An arginine on a helix of the target, a maltose acetyltransferase domain-containing protein from Bacillales, lay against the aromatic rings of a nanobody's CDR2 and hydrogen-bonded to that loop's backbone. All structures and binding outcomes here were computed, not measured.

Target sequence: MLTEKEKMLQGAMYNPSDVQLAHDRMISKLMTRRYNNLLEDEVNARCKLIKEIFGTTGEHIHVEANIRVDYGYNIHVGENFYSNHDLTILDGASVTIGDNWMIAPGVKIGNNVVIASGAVVTKDIPDNAVVAGIPATVIRQIK

Starting nanobody (VHH): EVQLVESGGGVVQPGGSLRLSCVASRIDFSRLFIAWYRQTPGNQRDWLATIGPRGFSYYADSVKGRFTVSRDNAKNTVYLQMNSLRPEDTALYYCRDIRYSYWGQGTLVTVSS

Backbone model:
């Protein structure tokens, strides 16, 4: 029998009110709150913590505060990920981001999103989208 | 199959200290988030502390300042150092791998005057 977390990870319908999932979001909120409160000169701590918050990352990553995510572990970014301030990623389903990224301030990324390598994201990305280019635009929808 | 084994519980006087251990086997310990919980009869398990694979720790308000979680990756072990123990800390203490939801069997801590 699949748990609600297993259903979520497989892309199936799931109950977000599940006790384990609610606890995961609480831990994620504690992690992002710490991230957002790090001092500007705590560069090493910032780098280490974002690598714990996101599910997978490359070696070089920089994310400006403040960030907001649902789980964190559904977020998979490639090498040389850069995001400006106030990034929101609603990772209630997988969010995959390629290499060599630049994200403008205040961008909100929905769930079930694939962002192609080399894209420059300047606008919010809706749920269930594949985006690419400079500036990034939706090139396909995911069902 | 992943196993988590708690140890270090026992009887201690109020104001005393104990260190609990959680040893993980059959999994890549370096990627685990380990949390400590405690349970009294008839109640839900209460979350106490979590430590991530890179060493960041998080605490429930009820134990902040008295309990410290730490990890030793060479020994595949997470510790819970409990100081200034009170009778209300009497409980069965569990460790858990929160990402994959594996639990240990628990270790009993009794704080008695």
């Amino acid at each position: 029998m699949l748990t609600e977390k297993e259903k979520m990870l497989q892309g199936a319908m799931y109950n977000p009110s599940d006790v384990q999932l609610a606890h995961d979001r609480m831990i994620s909120k504690l992690m992002t709150r710490r991230y957002n409160n790090l001092l500007e000169d705590e560069v090493n701590a910032r780098c280490k913590l974002i690598k714990e918050i996101f599910g997978t990352t490359g070696e070089h990553i920089h994310v400006e505060a403040n960030i907001r995510v649902d789980y964190g572990y559904n977020i998979h970014v490639g090498e040389n990920f850069y995001s400006n301030h106030d990034l929101t990623i609603l990772d209630g389903a997988s969010v995959t981001i390629g290499d060599n990224w630049m994200i403008a301030p205040g961008v909100k990324i929905g769930n079930n999103v694939v962002i192609a390598s080399g894209a420059v994201v300047t606008k919010d990305i809706p749920d269930n989208a594949v985006v690419a280019g400079i500036p990034a635009t939706v090139i396909r929808q995911i069902k | 199959e992943v196993q988590l084994v708690e140890s270090g519980g026992g009887v201690v006087q109020p104001g005393g200290s104990l260190r609990l251990s959680c040893v993980a086997s059959r999994i890549d310990f370096s990627r685990l988030f380990i949390a400590w919980y405690r349970q009294t009869p008839g109640n839900q398990r209460d979350w106490l502390a979590t430590i991530g694979p890179r060493g960041f720790s998080y605490y429930a308000d009820s134990v902040k300042g008295r309990f410290t979680v730490s990890r030793d990756n060479a020994k595949n072990t997470v510790y819970l150092q409990m100081n200034s123990l009170r009778p209300e800390d009497t409980a069965l203490y569990y460790c858990r791998d929160i990402r994959y939801s594996y639990w240990g069997q628990g270790t009993l801590v009794t704080v008695s005057s």

Numbering is sequential along each chain and follows no antibody scheme. Each round made replacements in the incumbent, the best binder up to that point.

Round 1 tried Phe56→Glu + Arg99→Trp. Phe56 in CDR2 had rested against target Arg34, Lys48 and Leu49, while Arg99 in CDR3 touched target Tyr73 and bonded through its backbone to Lys5. With both applied, contact with the target was predicted to weaken greatly. No reliable pose emerged. Putting a charge in place of a packed ring may have hurt, but neither replacement was tested alone.

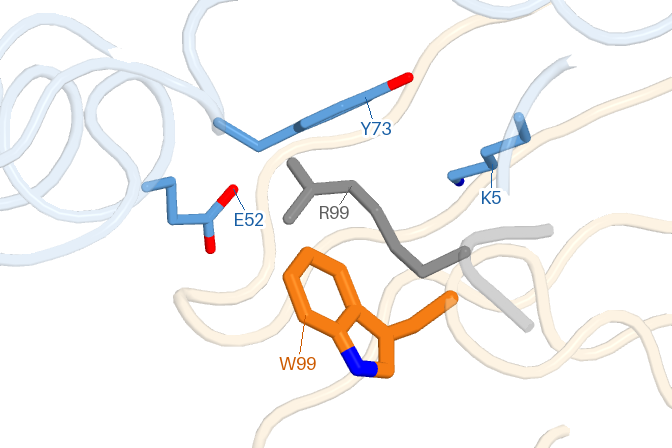
Arg99→Trp laid onto the earlier pose, with the old side chain gray, the new one orange, and target Lys5, Glu52 and Tyr73 blue. Throughout, dashed lines are the polar contacts of just the one model drawn; some don't hold up in repeat predictions, and the text doesn't count them.

Round 2 made Arg54→Ser in CDR2, where arginine had lain against target Lys48, Lys51 and Glu52. As a result, predicted affinity increased, and this became the incumbent. Serine kept the Lys48 contact and a backbone hydrogen bond to Glu52, and added a side-chain bond to that glutamate. Removing a positive charge beside the lysines probably helped too.

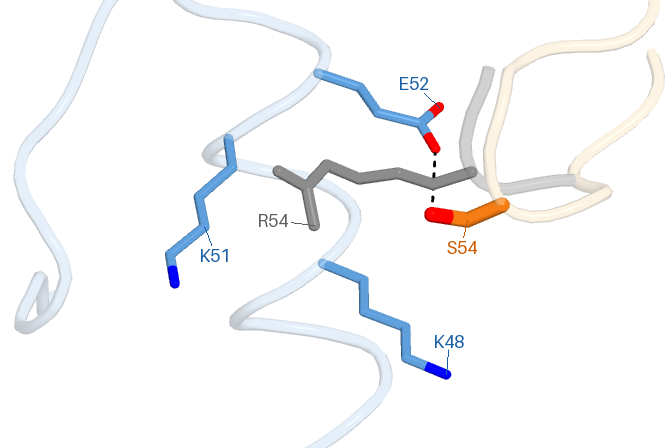
Arg54→Ser with target Lys48, Lys51 and Glu52.

Round 3 logged Arg96→Tyr + Ile98→Val, at CDR3 positions that had grazed target Gln20 and Lys5, respectively. Computed affinity worsened. Tyrosine met Gln20, and both it and the valine backbone hydrogen-bonded to Lys5, gains that did not explain the decline.

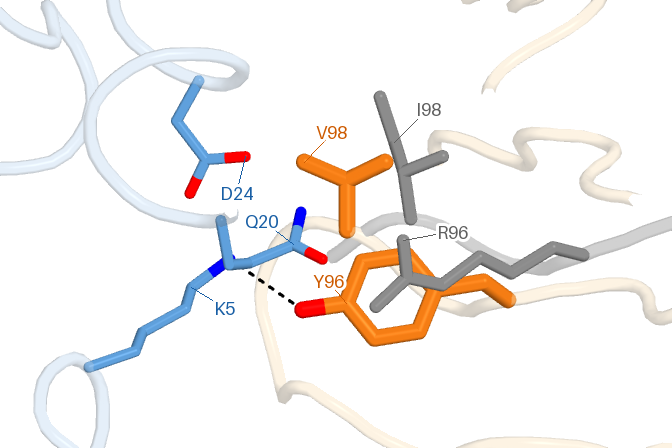
Arg96→Tyr + Ile98→Val with target Lys5, Gln20 and Asp24.

Round 4 combined Thr50→Val + Arg96→Thr. Thr50 in CDR2 had only brushed target Ile27, as Arg96 had brushed target Gln20. For this variant, binding was expected to be weaker than the incumbent's. Valine settled against Ile27, but Thr96 made no lasting contact, and binder Tyr37 lost its hydrogen bond to target His23. Threonine may have been too short at 96.

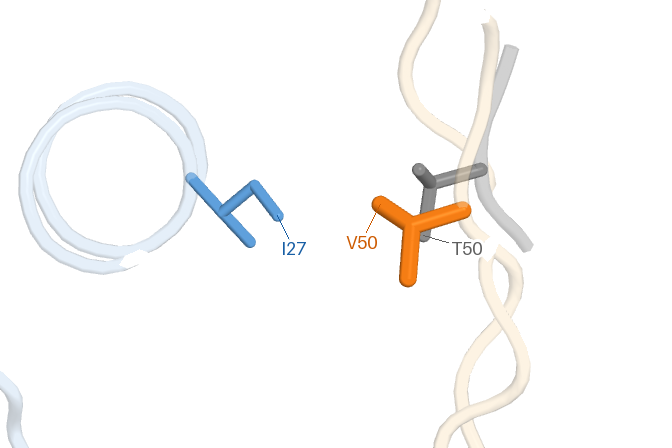
Thr50→Val with target Ile27.

Round 5 tested Arg96→Tyr alone, again replacing the light touch on target Gln20. The bottom line was poorer predicted binding. Tyrosine reached target Lys5 and Gln20, but the bond from binder Tyr37 to target His23 disappeared, perhaps outweighing the gain.

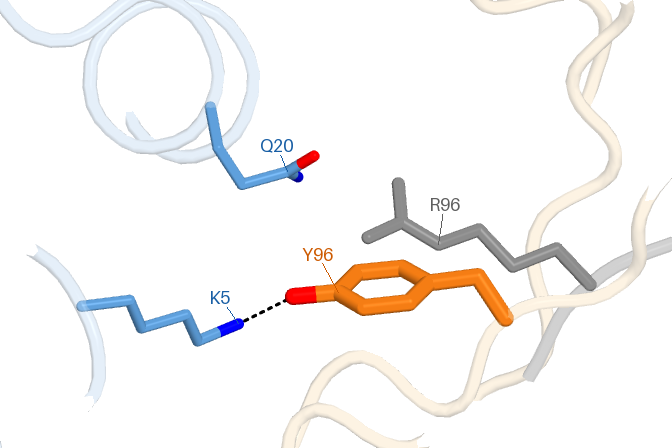
Arg96→Tyr with target Lys5 and Gln20.

Round 6 introduced Ile34→Met + Ser57→Glu. Binder Ile34 in CDR1 had no steady partner on the target, and Ser57 in CDR2 bonded through its backbone to target Arg34. The variant's modelled affinity roughly matched that of the incumbent, which stayed. Contacts were unchanged, plausibly because a backbone bond can survive a change of side chain.

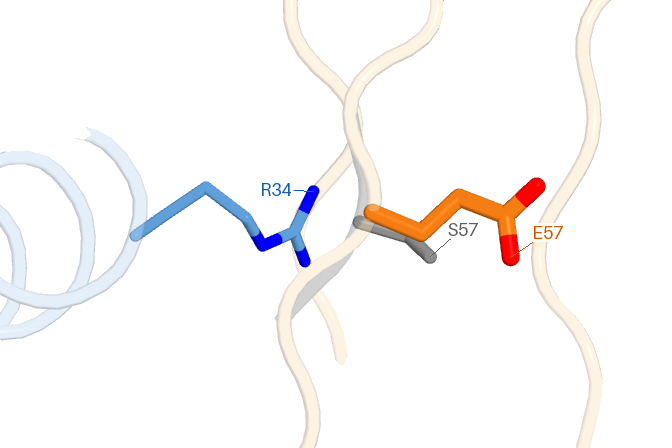
Ser57→Glu with target Arg34.

Round 7 tried Tyr58→Met in CDR2, where the ring had covered target Leu30, Met31 and Arg34. With it applied, contact was predicted to weaken sharply. The binder could not be placed with confidence, suggesting that a flexible chain was a poor substitute for a broad ring on this patch.

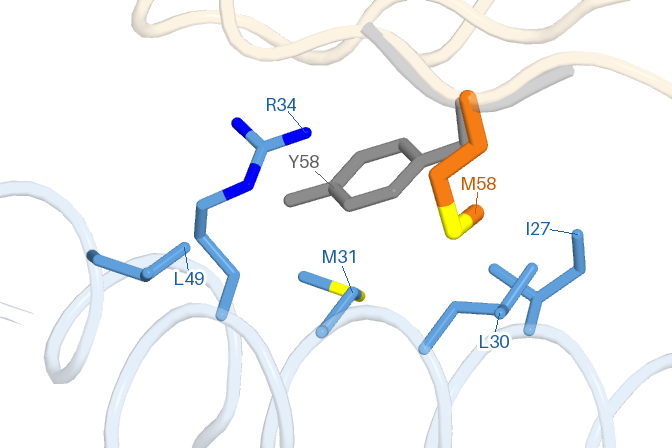
Tyr58→Met laid onto the earlier pose, with target Ile27, Leu30, Met31, Arg34 and Leu49.

Round 8 made Ile98→Val alone, where isoleucine had skimmed target Lys5. Predicted affinity held, and the incumbent was retained. Valine touched target Lys5 and Asp24 only faintly, so the missing carbon apparently mattered little in this design.

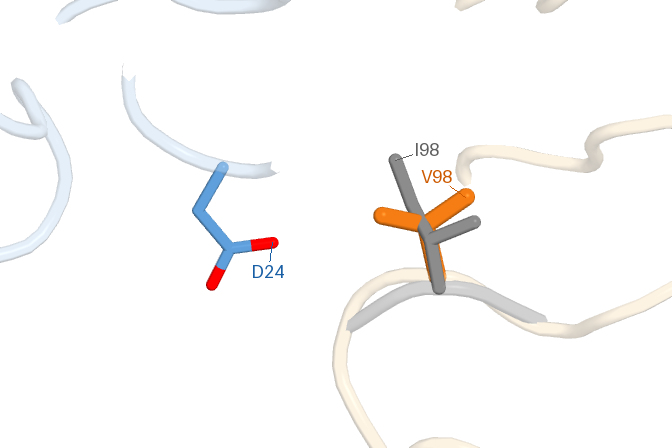
Ile98→Val with target Asp24.

Round 9 logged Ser54→Thr, at the serine that touched target Lys48 and bonded to Glu52. Computed affinity worsened. Threonine kept the hydrogen bonds but leaned on Glu52 instead of Lys48, so its extra methyl may have fitted awkwardly.

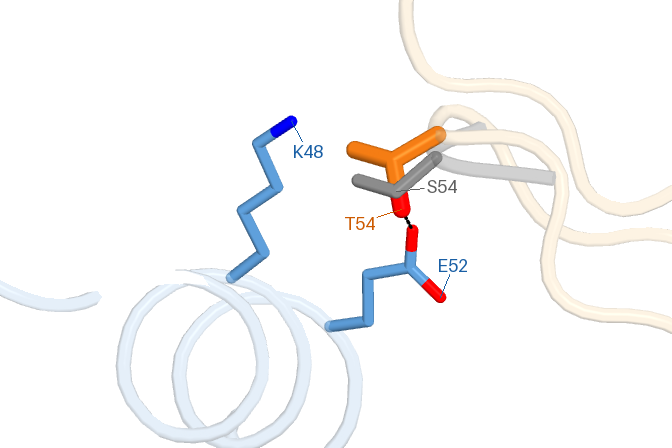
Ser54→Thr with target Lys48 and Glu52.

Round 10 combined Thr50→Ser + Ser101→Leu. Thr50 had grazed target Ile27, and Ser101 in CDR3 had hydrogen-bonded to target Gln20. Binding was expected to be far weaker than the incumbent's. No dependable pose was found. Leucine's side chain could not have kept that bond, though either replacement may have been responsible.

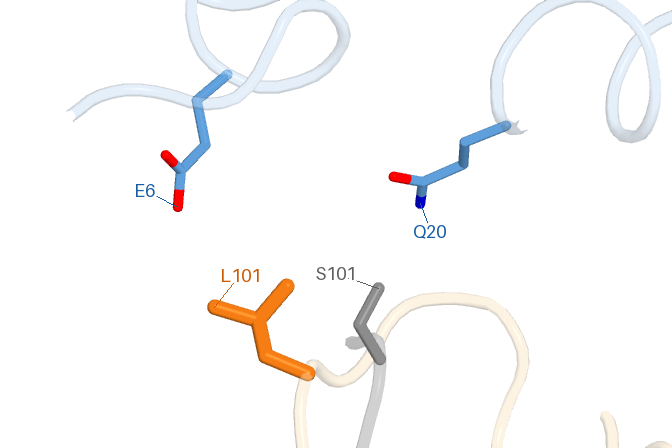
Ser101→Leu laid onto the earlier pose, with target Glu6 and Gln20.

Round 11 tested Arg96→Ser, at the arginine just within reach of target Gln20. The upshot was much poorer predicted binding, with no trustworthy pose. Together with the threonine variant, this suggested that short side chains suited the position badly, although arginine's faint contact did not explain so large a loss.

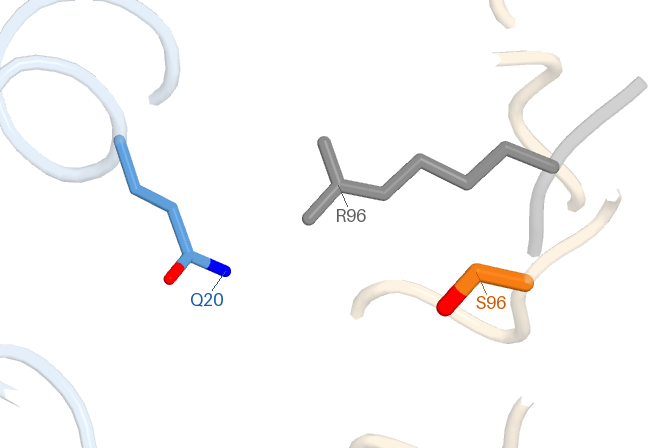
Arg96→Ser with target Gln20.

Round 12 introduced Phe33→Leu in CDR1, where the ring had pressed on target Met31 and Glu52. Modelled affinity increased relative to the incumbent, and the variant took its place. Leucine kept only Met31, perhaps preserving the hydrophobic contact without crowding the glutamate. Binder Arg31 gained a hydrogen bond to the backbone of target Gly55, while binder Arg96 now lay against target Gln20 and near the like charge of Lys5.

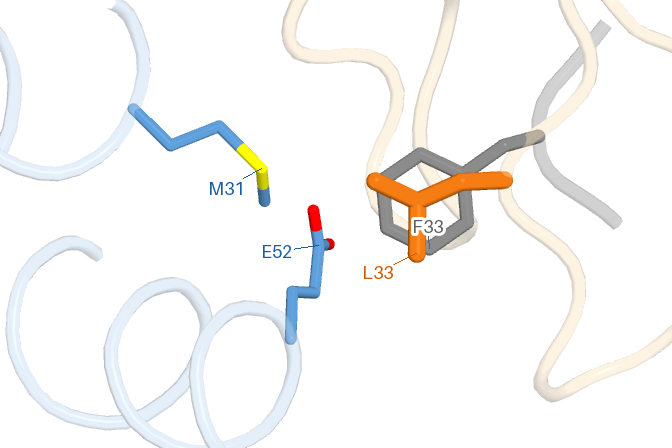
Phe33→Leu with target Met31 and Glu52.

Round 13 tried Ser57→Asp + Arg96→Tyr. Ser57 had its backbone bond to target Arg34, and Arg96, beside target Lys5 and Gln20, formed a salt bridge with Asp24. With both applied, contact was predicted to strengthen, and both were carried forward. Aspartate kept the backbone bond, while tyrosine stayed on Gln20 and hydrogen-bonded to Lys5. In the binder's framework, Tyr37 gained a bond to target Gln20, and Gln44 reached target Val19.

Tyrosine had fared worse in rounds 3 and 5, so any benefit probably depended on context, such as relieving the repulsion seen after Phe33→Leu. Aspartate's negative charge near Arg34 could also have accounted for the gain.

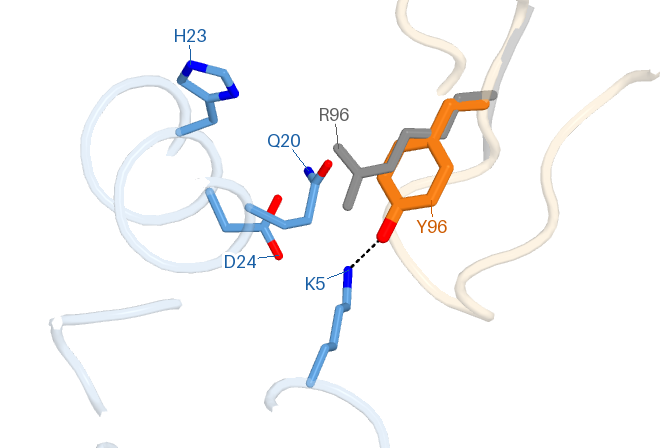
Arg96→Tyr with target Lys5, Gln20, His23 and Asp24.

Round 14 made Tyr96→Arg + Ile98→Val. Tyr96 had engaged target Lys5 and Gln20, and Ile98 by now lay against target Ile27 and Tyr73, its backbone bonded to Lys5. As a result of the pair, predicted affinity decreased. Arginine regained the salt bridge to target Asp24 but again sat near Lys5, and valine fell short of Tyr73. Either repulsion or lost packing may have been the cost, since valine had been neutral only when position 98 made little contact.

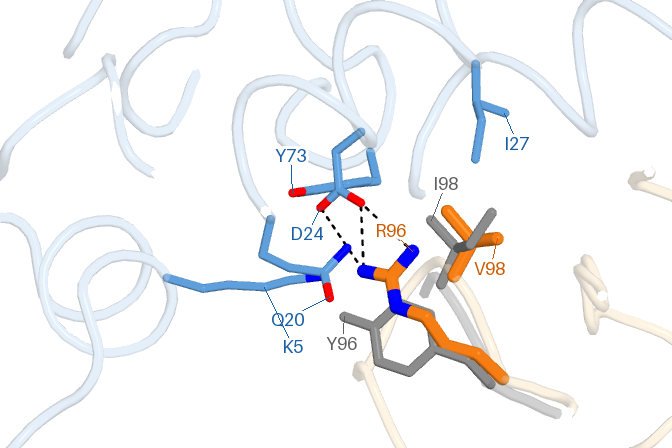
Tyr96→Arg + Ile98→Val with target Lys5, Gln20, Asp24, Ile27 and Tyr73.

Round 15 logged Leu33→Gly + Tyr96→Trp. Leu33 had rested on target Met31, and Tyr96 had bonded to target Lys5 while touching Gln20. Computed affinity worsened greatly. Glycine made no steady contact, tryptophan kept only Gln20, and the contacts gained earlier by binder Arg31, Tyr37 and Gln44 vanished. Lost packing, a looser CDR1 and the bulkier ring could each have contributed.

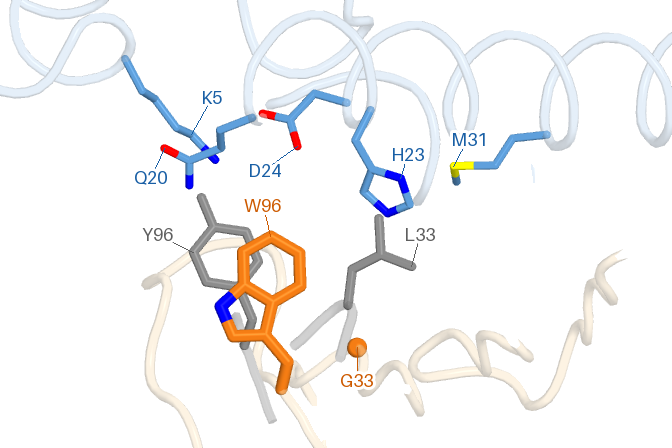
Leu33→Gly + Tyr96→Trp with target Lys5, Gln20, His23, Asp24 and Met31.

The best design overall came from round 13 and carried Phe33→Leu + Arg54→Ser + Ser57→Asp + Arg96→Tyr. It was predicted to bind far better than the start, with moderate confidence in its interface.

Final sequence: EVQLVESGGGVVQPGGSLRLSCVASRIDFSRLLIAWYRQTPGNQRDWLATIGPSGFDYYADSVKGRFTVSRDNAKNTVYLQMNSLRPEDTALYYCYDIRYSYWGQGTLVTVSS

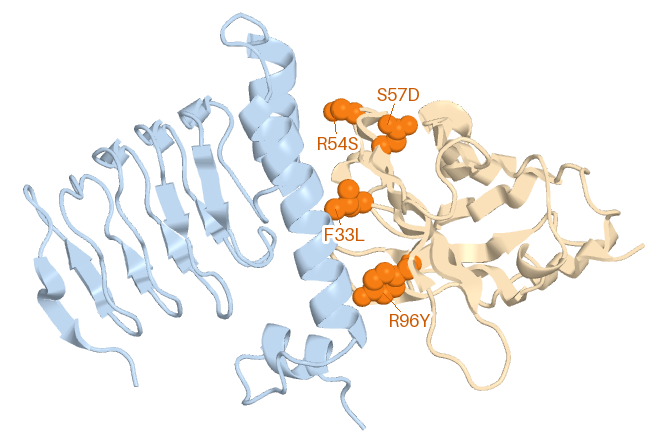
The final complex, with the target pale blue, the binder pale orange and the side chains that differ from the start as orange spheres.

The predictions favored a binder that covered the target's hydrophobic helix face from Met26 to Met31, using leucine at binder position 33, an aromatic ring at 58 and framework Trp47, which was never varied. In CDR2 they favored a small hydroxyl side chain at 54 for target Glu52, with Phe56 against target Arg34 and Leu49. Position 57 bonded through its backbone and accepted an acidic side chain. In CDR3, the preferred design presented Tyr96 to target Lys5 and Gln20, and Ile98 to target Ile27 and Tyr73, though that tyrosine was favored only alongside binder Leu33 and Asp57.

The predictions argued against arginine or threonine at binder position 54, methionine at 58 and short side chains at 96. Glycine at 33, valine or serine at 50, glutamate at 56, tryptophan at 96 or 99, and leucine at 101 were also suspect, but each was seen only together with another replacement.